How does a small protein hold on to a surface where greasy side chains sit among charged ones? This site mixes leucine, valine and methionine with arginine, lysine and aspartate, so a binder has to cover the first kind while accommodating the second. The target is a cysteine peptidase family C39 domain-containing protein from Morganellaceae, and the binder is an 80-residue miniprotein. Every structure and outcome here is a computed prediction, with nothing measured at the bench.

Target sequence: MKDNNSLFDFIPDLFFRKKINIIYQESIADCGLACISMILCYYGCDTTLKELKGNNNFDSRGLRLKDLLEISENNKLNTNVYSLDVDEINLLKKPCILHWDMNHFVILEKVNKNKFFILDPEKGERILSINEISKHFTGVAIELTPTPEFKKRSSFNKKQLN

Starting binder: MDAVEFKFYPVKSREERLEQLDRIDRMIKEAEKSEDSESGFSKLLLKNFEYIKSQLKKGKIKSLDIFSSNGKYAFNVFYA

A model of the two together, with the target as the first chain:
Amino acid sequence: MKDNNSLFDFIPDLFFRKKINIIYQESIADCGLACISMILCYYGCDTTLKELKGNNNFDSRGLRLKDLLEISENNKLNTNVYSLDVDEINLLKKPCILHWDMNHFVILEKVNKNKFFILDPEKGERILSINEISKHFTGVAIELTPTPEFKKRSSFNKKQLN
Amino acid sequence: MDAVEFKFYPVKSREERLEQLDRIDRMIKEAEKSEDSESGFSKLLLKNFEYIKSQLKKGKIKSLDIFSSNGKYAFNVFYA
């Protein structure tokens, strides 16, 4: 019996794993928007933080969770909000958004051998253990997946393969 | 199918702060009585409640966004 780390996992993982380019927040208030922008780019809709803001003046305090969901849905993503134990976050479709420290949002990009790959719009790329996740994860996670109306858009007129 | 509920509470006055402290005390009592009270999530939830309660007592929280689904609660807080 072949394990998942053997011959066929080598090649498919290299070609089927899409790495997310991190998008940093421009202010404390932008962490949720940065997370949404990263998800949109992952699914092929290249969207900058500035484009996502548009002409809107969002609250300088940051997004409410309701606003984060509405903005995501306005960009043709389905949202599912879950209340989870830390050991359940690996069951979510990735990349997903984790609610963090009661006032922040980060991306869970992937989990590999109990290492949690986090994209934090404030602090950058991080690899955390489950114990470290438990210090920050509030129990709320958001899955985001494209709707049938989702449209891909490349900013460089080039098929995006990462 | 469980609805997700969002309730936003400004905490501008002492009266508003006391209302939120009372609400959180009730949430704590409900969580402690749950059949699921020993789960990892319930312990996380109780820790979150105690943290928010502490910050409210210190007057640091200026508004509180509470969302709930399936009898579970989370908080998004604003310090300004």
């Amino acid at each position: 019996m072949k394990d998942n780390n053997s011959l066929f996992d080598f090649i498919p993982d290299l070609f089927f794993r899409k790495k997310i380019n991190i998008i940093y927040q421009e202010s404390i208030a932008d962490c949720g928007l940065a997370c949404i922008s990263m998800i949109l780019c992952y699914y092929g809709c290249d969207t900058t933080l500035k484009e996502l803001k548009g002409n809107n003046n969002f609250d300088s305090r940051g997004l409410r969770l309701k606003d984060l969901l509405e903005i995501s849905e306005n960009n043709k993503l389905n949202t599912n909000v879950y209340s989870l134990d830390v050991d359940e976050i690996n069951l979510l479709k990735k990349p997903c958004i984790l609610h963090w420290d009661m006032n922040h949002f980060v991306i869970l990009e992937k989990v590999n051998k109990n290492k949690f790959f986090i994209l934090d719009p404030e602090k950058g790329e991080r690899i955390l253990s489950i114990n470290e996740i438990s210090k920050h994860f509030t129990g709320v996670a958001i899955e985001l997946t494209p709707t049938p109306e989702f449209k891909k858009r490349s900013s460089f007129n080039k098929k995006q393969l990462n | 199918m469980d609805a997700v509920e969002f309730k936003f509470y400004p905490v501008k006055s002492r009266e508003e702060r006391l209302e939120q402290l009372d609400r959180i005390d009730r949430m704590i009592k409900e969580a402690e009585k749950s059949e699921d009270s020993e789960s990892g999530f319930s312990k996380l939830l109780l820790k979150n409640f105690e943290y928010i309660k502490s910050q409210l007592k210190k007057g640091k929280i200026k508004s509180l966004d509470i969302f709930s689904s399936n009898g579970k609660y989370a908080f998004n807080v604003f310090y300004a």

At the start, the binder's first strand lies over the target's R64, L65, K66 and L69. Its second helix meets the target's M102, and its third strand hydrogen-bonds to the backbone of that methionine. Each step changes the running best and is compared with it.

What does Y51W do in the binder's second helix? It ranks far lower. Tyrosine rests against the target's M102, whereas the tryptophan variant finds no reliable placement. The larger double ring may not fit beside the methionine.

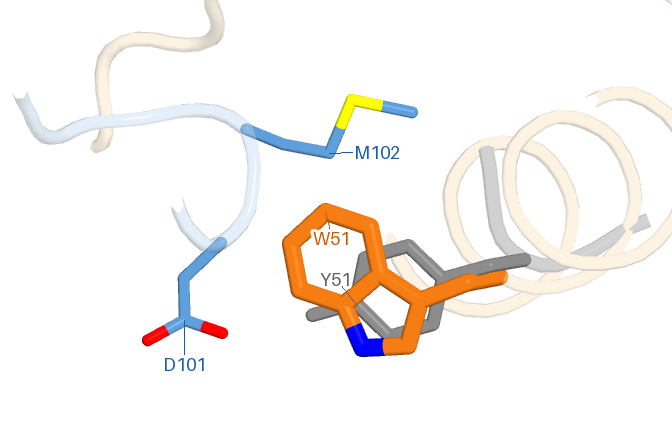
Y51W beside target D101 and M102, with the old side chain gray, the new one orange and target residues blue. Dashes in these pictures mark polar contacts in a single prediction; a bond that most other predictions lack is treated as absent in the text.

How about F6L, in the first strand? This change is expected to hurt badly. Phenylalanine spans the target's L65, K66 and L69, and with leucine the binder's position becomes uncertain. Both are hydrophobic, so the ring's reach or flat face probably matters.

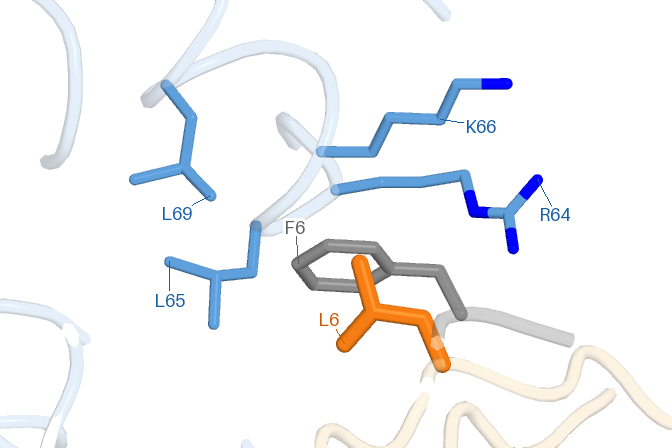
F6L with target R64, L65, K66 and L69.

Back in the second helix, how does I52Y fare? It scores far below the running best. Isoleucine touches the target's M102, and tyrosine leaves no dependable model of the complex. A long ring plausibly crowds a space suited to a compact, branched side chain.

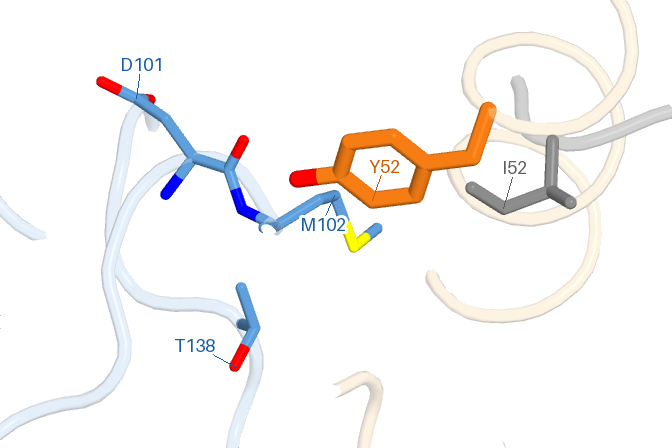
I52Y laid onto the earlier pose, near target D101, M102 and T138.

What follows from F75Q, in the third strand? The design ranks much lower. F75 only grazes the target's H99 and M102, so its contacts hardly explain why the variant has no settled position. Perhaps the ring supports the binder's own fold.

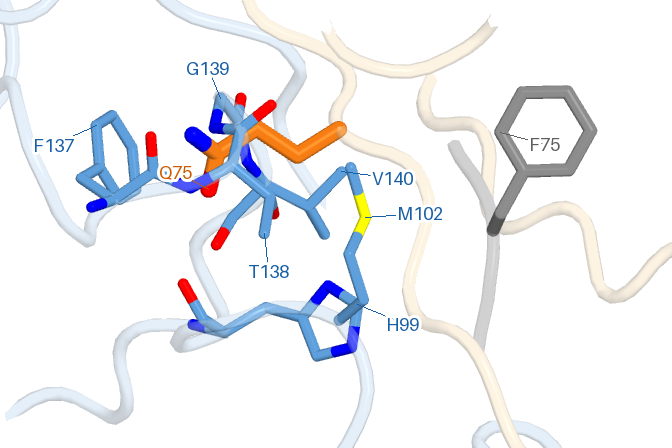
F75Q laid onto the earlier pose, near target H99, M102 and F137 through V140.

What does one extra methylene do, in D65E? It is expected to help, and this design becomes the running best. On the second strand, aspartate forms a salt bridge with the target's R64. Glutamate gives that up but still lies against R64, touches target L65 and hydrogen-bonds to the backbone of L65 and K66. Its extra length seems to bring those backbone groups within reach.

Other contacts move too. The binder's M1 settles against the target's Y82 and L84 and hydrogen-bonds through backbone to E88, while binder F41 and L44 lose contacts. The gain may therefore not be purely local.

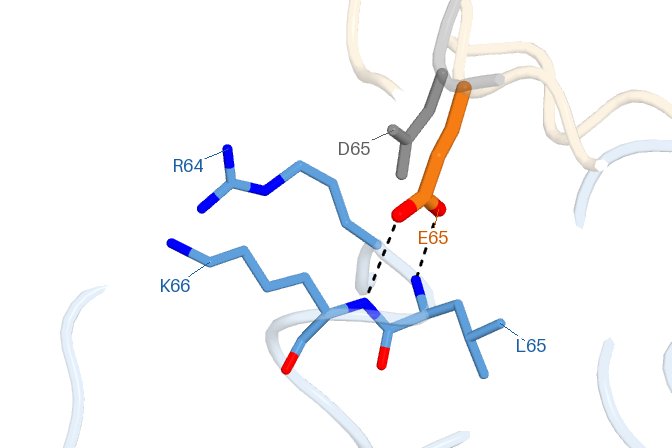
D65E with target R64, L65 and K66.

And F78W, near the end of the third strand? It scores far below the running best. Phenylalanine lies along the target's G62, L63 and R64, but with tryptophan no convincing complex emerges. This loop may have no room for a second ring.

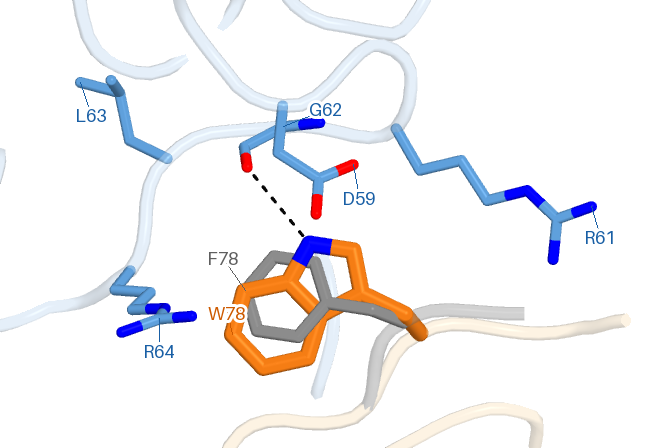
F78W with target D59 and R61 through R64.

What happens with F41Q in the second helix? The design ranks higher and takes over as the running best. Phenylalanine touches the target's T138 and G139, while glutamine meets D85 instead, and the binder's F6 loses touch with target L65. A polar side chain may suit this spot near an aspartate, though the contacts alone do not settle why.

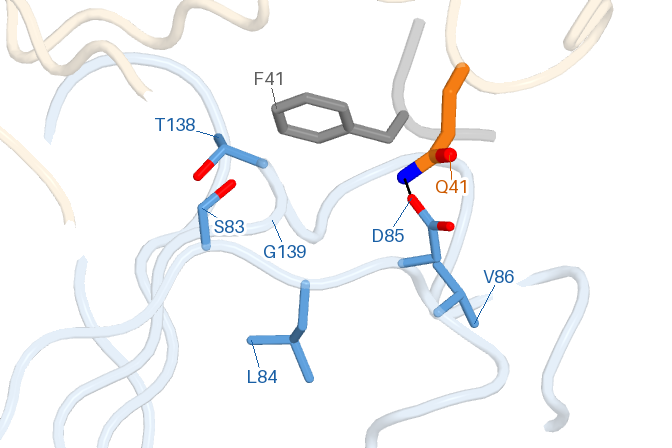
F41Q with target S83 through V86, T138 and G139.

How do F6L + F78T fare together? The pair is expected to hurt. The binder's F6 contacts target K66 and L69, but leucine merely brushes K66. At position 78, threonine meets the target's S60 and G62 and gives up L63, R64 and N103. New contacts from binder Y79 to target R61 apparently do not compensate, and the blame cannot be divided between the changes.

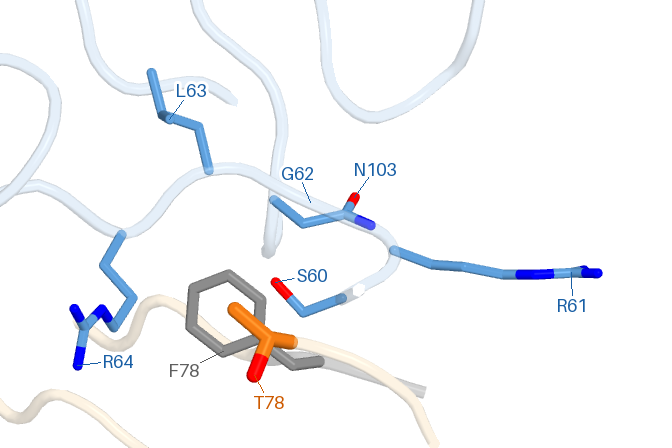
F78T with target S60 through R64 and N103.

What if position 75 carries a charge, as in F75K? The variant ranks far lower and cannot be placed with confidence. The original ring scarcely meets the target's H99, D101 and M102. With glutamine and lysine both faring badly, the likeliest reading is that this position needs hydrophobic bulk for structural reasons.

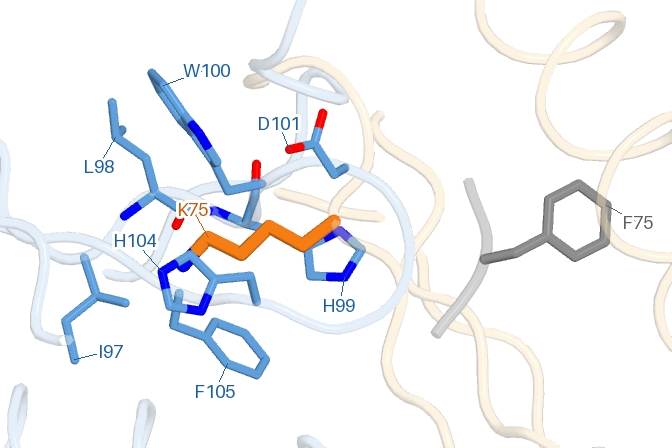
F75K laid onto the earlier pose, near target I97 through D101, H104 and F105.

What does E65W make of the second strand? It is expected to hurt severely. Glutamate accepts hydrogen bonds from the backbone of target L65 and K66, and the tryptophan variant has no trustworthy placement. An indole cannot take over that role and may also be too bulky.

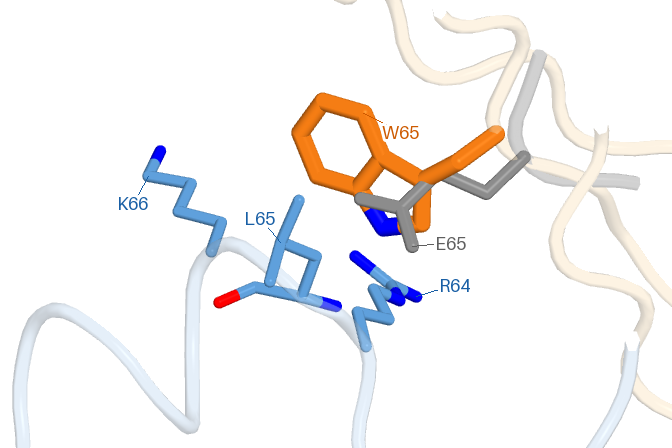
E65W with target R64, L65 and K66.

At the binder's N-terminus, what comes of D2H + V4T? Together they score below the running best. D2 pairs its backbone with the target's S83, and V4 lies against target V81, Y82 and S83. Neither replacement keeps a steady contact, the binder shifts, and its M1 loses target L84, E88 and L91. The tail seems to let go as a unit, though neither change is tested alone.

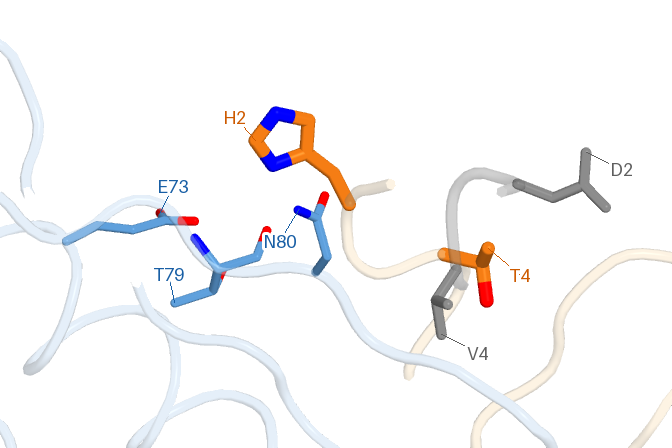
D2H + V4T with the old binder laid onto the new pose, near target E73, T79 and N80.

How does an acid fare in the second helix, with Q41E? It ranks about level, so the running best keeps glutamine. Glutamine touches the target's D85, and glutamate puts a like charge close to it. Any repulsion may be softened by water, or offset as binder F6 regains target L65 and binder N76 regains a hydrogen bond to the backbone of target L63.

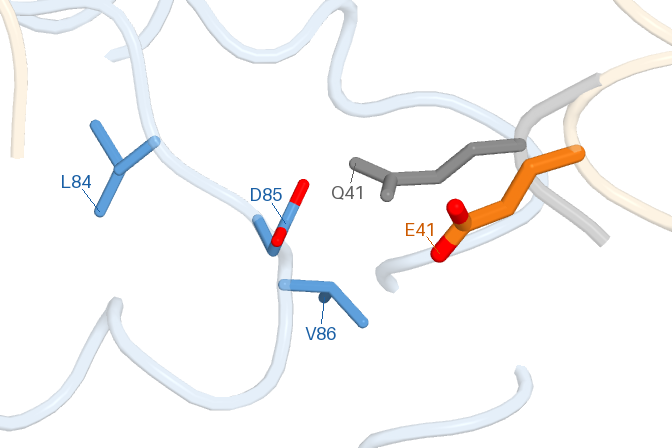
Q41E with target L84, D85 and V86.

What about the first residue, with M1Y? The design scores far below the running best. Methionine nestles among the target's Y82, L84, L91 and L92, with a backbone hydrogen bond to E88, while tyrosine makes no lasting contact. A flexible thioether chain probably adapts to this patch as a stiff phenol cannot.

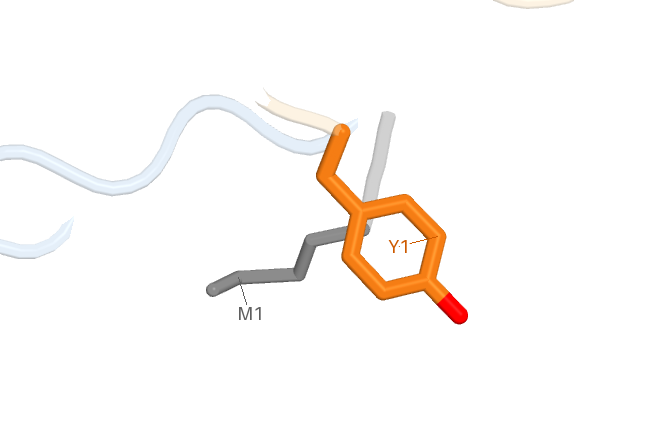
M1Y with the old binder laid onto the new pose, where no target residue is close enough to be drawn.

What does F78L do by itself? It ranks lower. Leucine keeps the target's G62 and L63 but loses R64 and N103, which suggests that hydrophobicity without the ring's breadth is not enough.

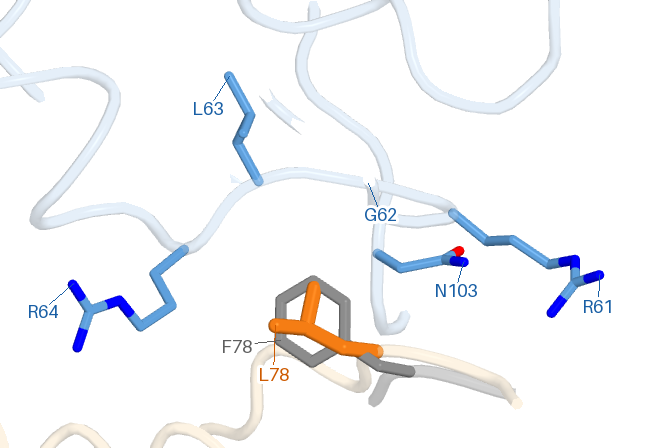
F78L with target R61 through R64 and N103.

And a different ring there, F78H? This too is expected to hurt. Histidine keeps the target's G62 and R64 but loses L63 and N103, and binder N76 and V77 also lose their contacts with N103. Of the side chains tried here, phenylalanine appears to match the loop best in size and nonpolar character.

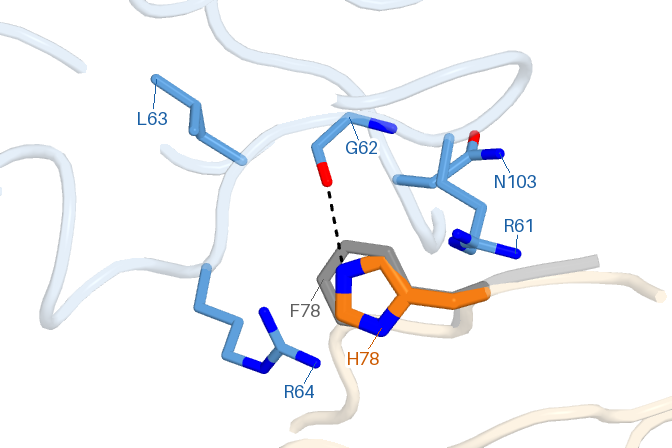
F78H with target R61 through R64 and N103.

Just along the strand, what do N76H + V77I do? They score above the running best and replace it. Asparagine touches only the target's N103, whereas histidine hydrogen-bonds to target H99 and lies against H99, M102, N103 and F105. Isoleucine keeps valine's backbone pairing and packing with M102 but drops its hydrogen bond to N103. Elsewhere, binder F6 regains target L65, and binder E65 loses its bond to target K66. Histidine's wider contact is a tempting explanation, but the credit belongs to the pair.

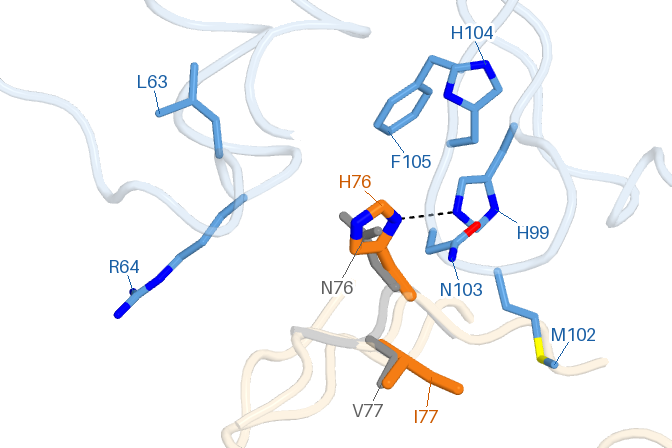
N76H + V77I with target L63, R64, H99 and M102 through F105.

The best design overall carries F41Q + D65E + N76H + V77I. It ranks far higher than the start, and its interface is predicted with confidence.

Final binder: MDAVEFKFYPVKSREERLEQLDRIDRMIKEAEKSEDSESGQSKLLLKNFEYIKSQLKKGKIKSLEIFSSNGKYAFHIFYA

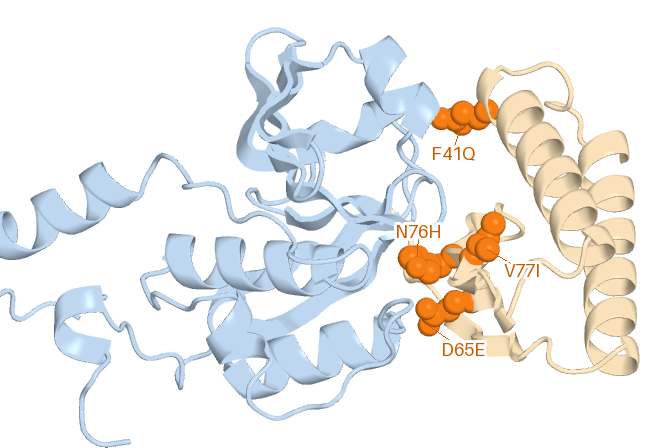
The final complex, with the target pale blue, the binder pale orange and side chains that differ from the start as orange spheres.

So what does this target want from a binder? The predictions favor phenylalanine at binder position 6, over the target's L65, K66 and L69, and at 78, along the target's G62 to R64. Around target M102 they favor keeping the binder's Y51 and I52, with H76 and I77 as a pair on a strand that bonds to the target's backbone. Binder position 65 does best with a glutamate that reaches the backbone of target L65. The binder's tail does best with M1 in the hydrophobic patch and D2 and V4 beside target S83, while position 41 accepts glutamine or glutamate.

The predictions argue against bulkier aromatics at binder positions 1, 51, 52, 65 and 78, smaller side chains at 6 and 78, and polar replacements for F75, however little that ring touches the target.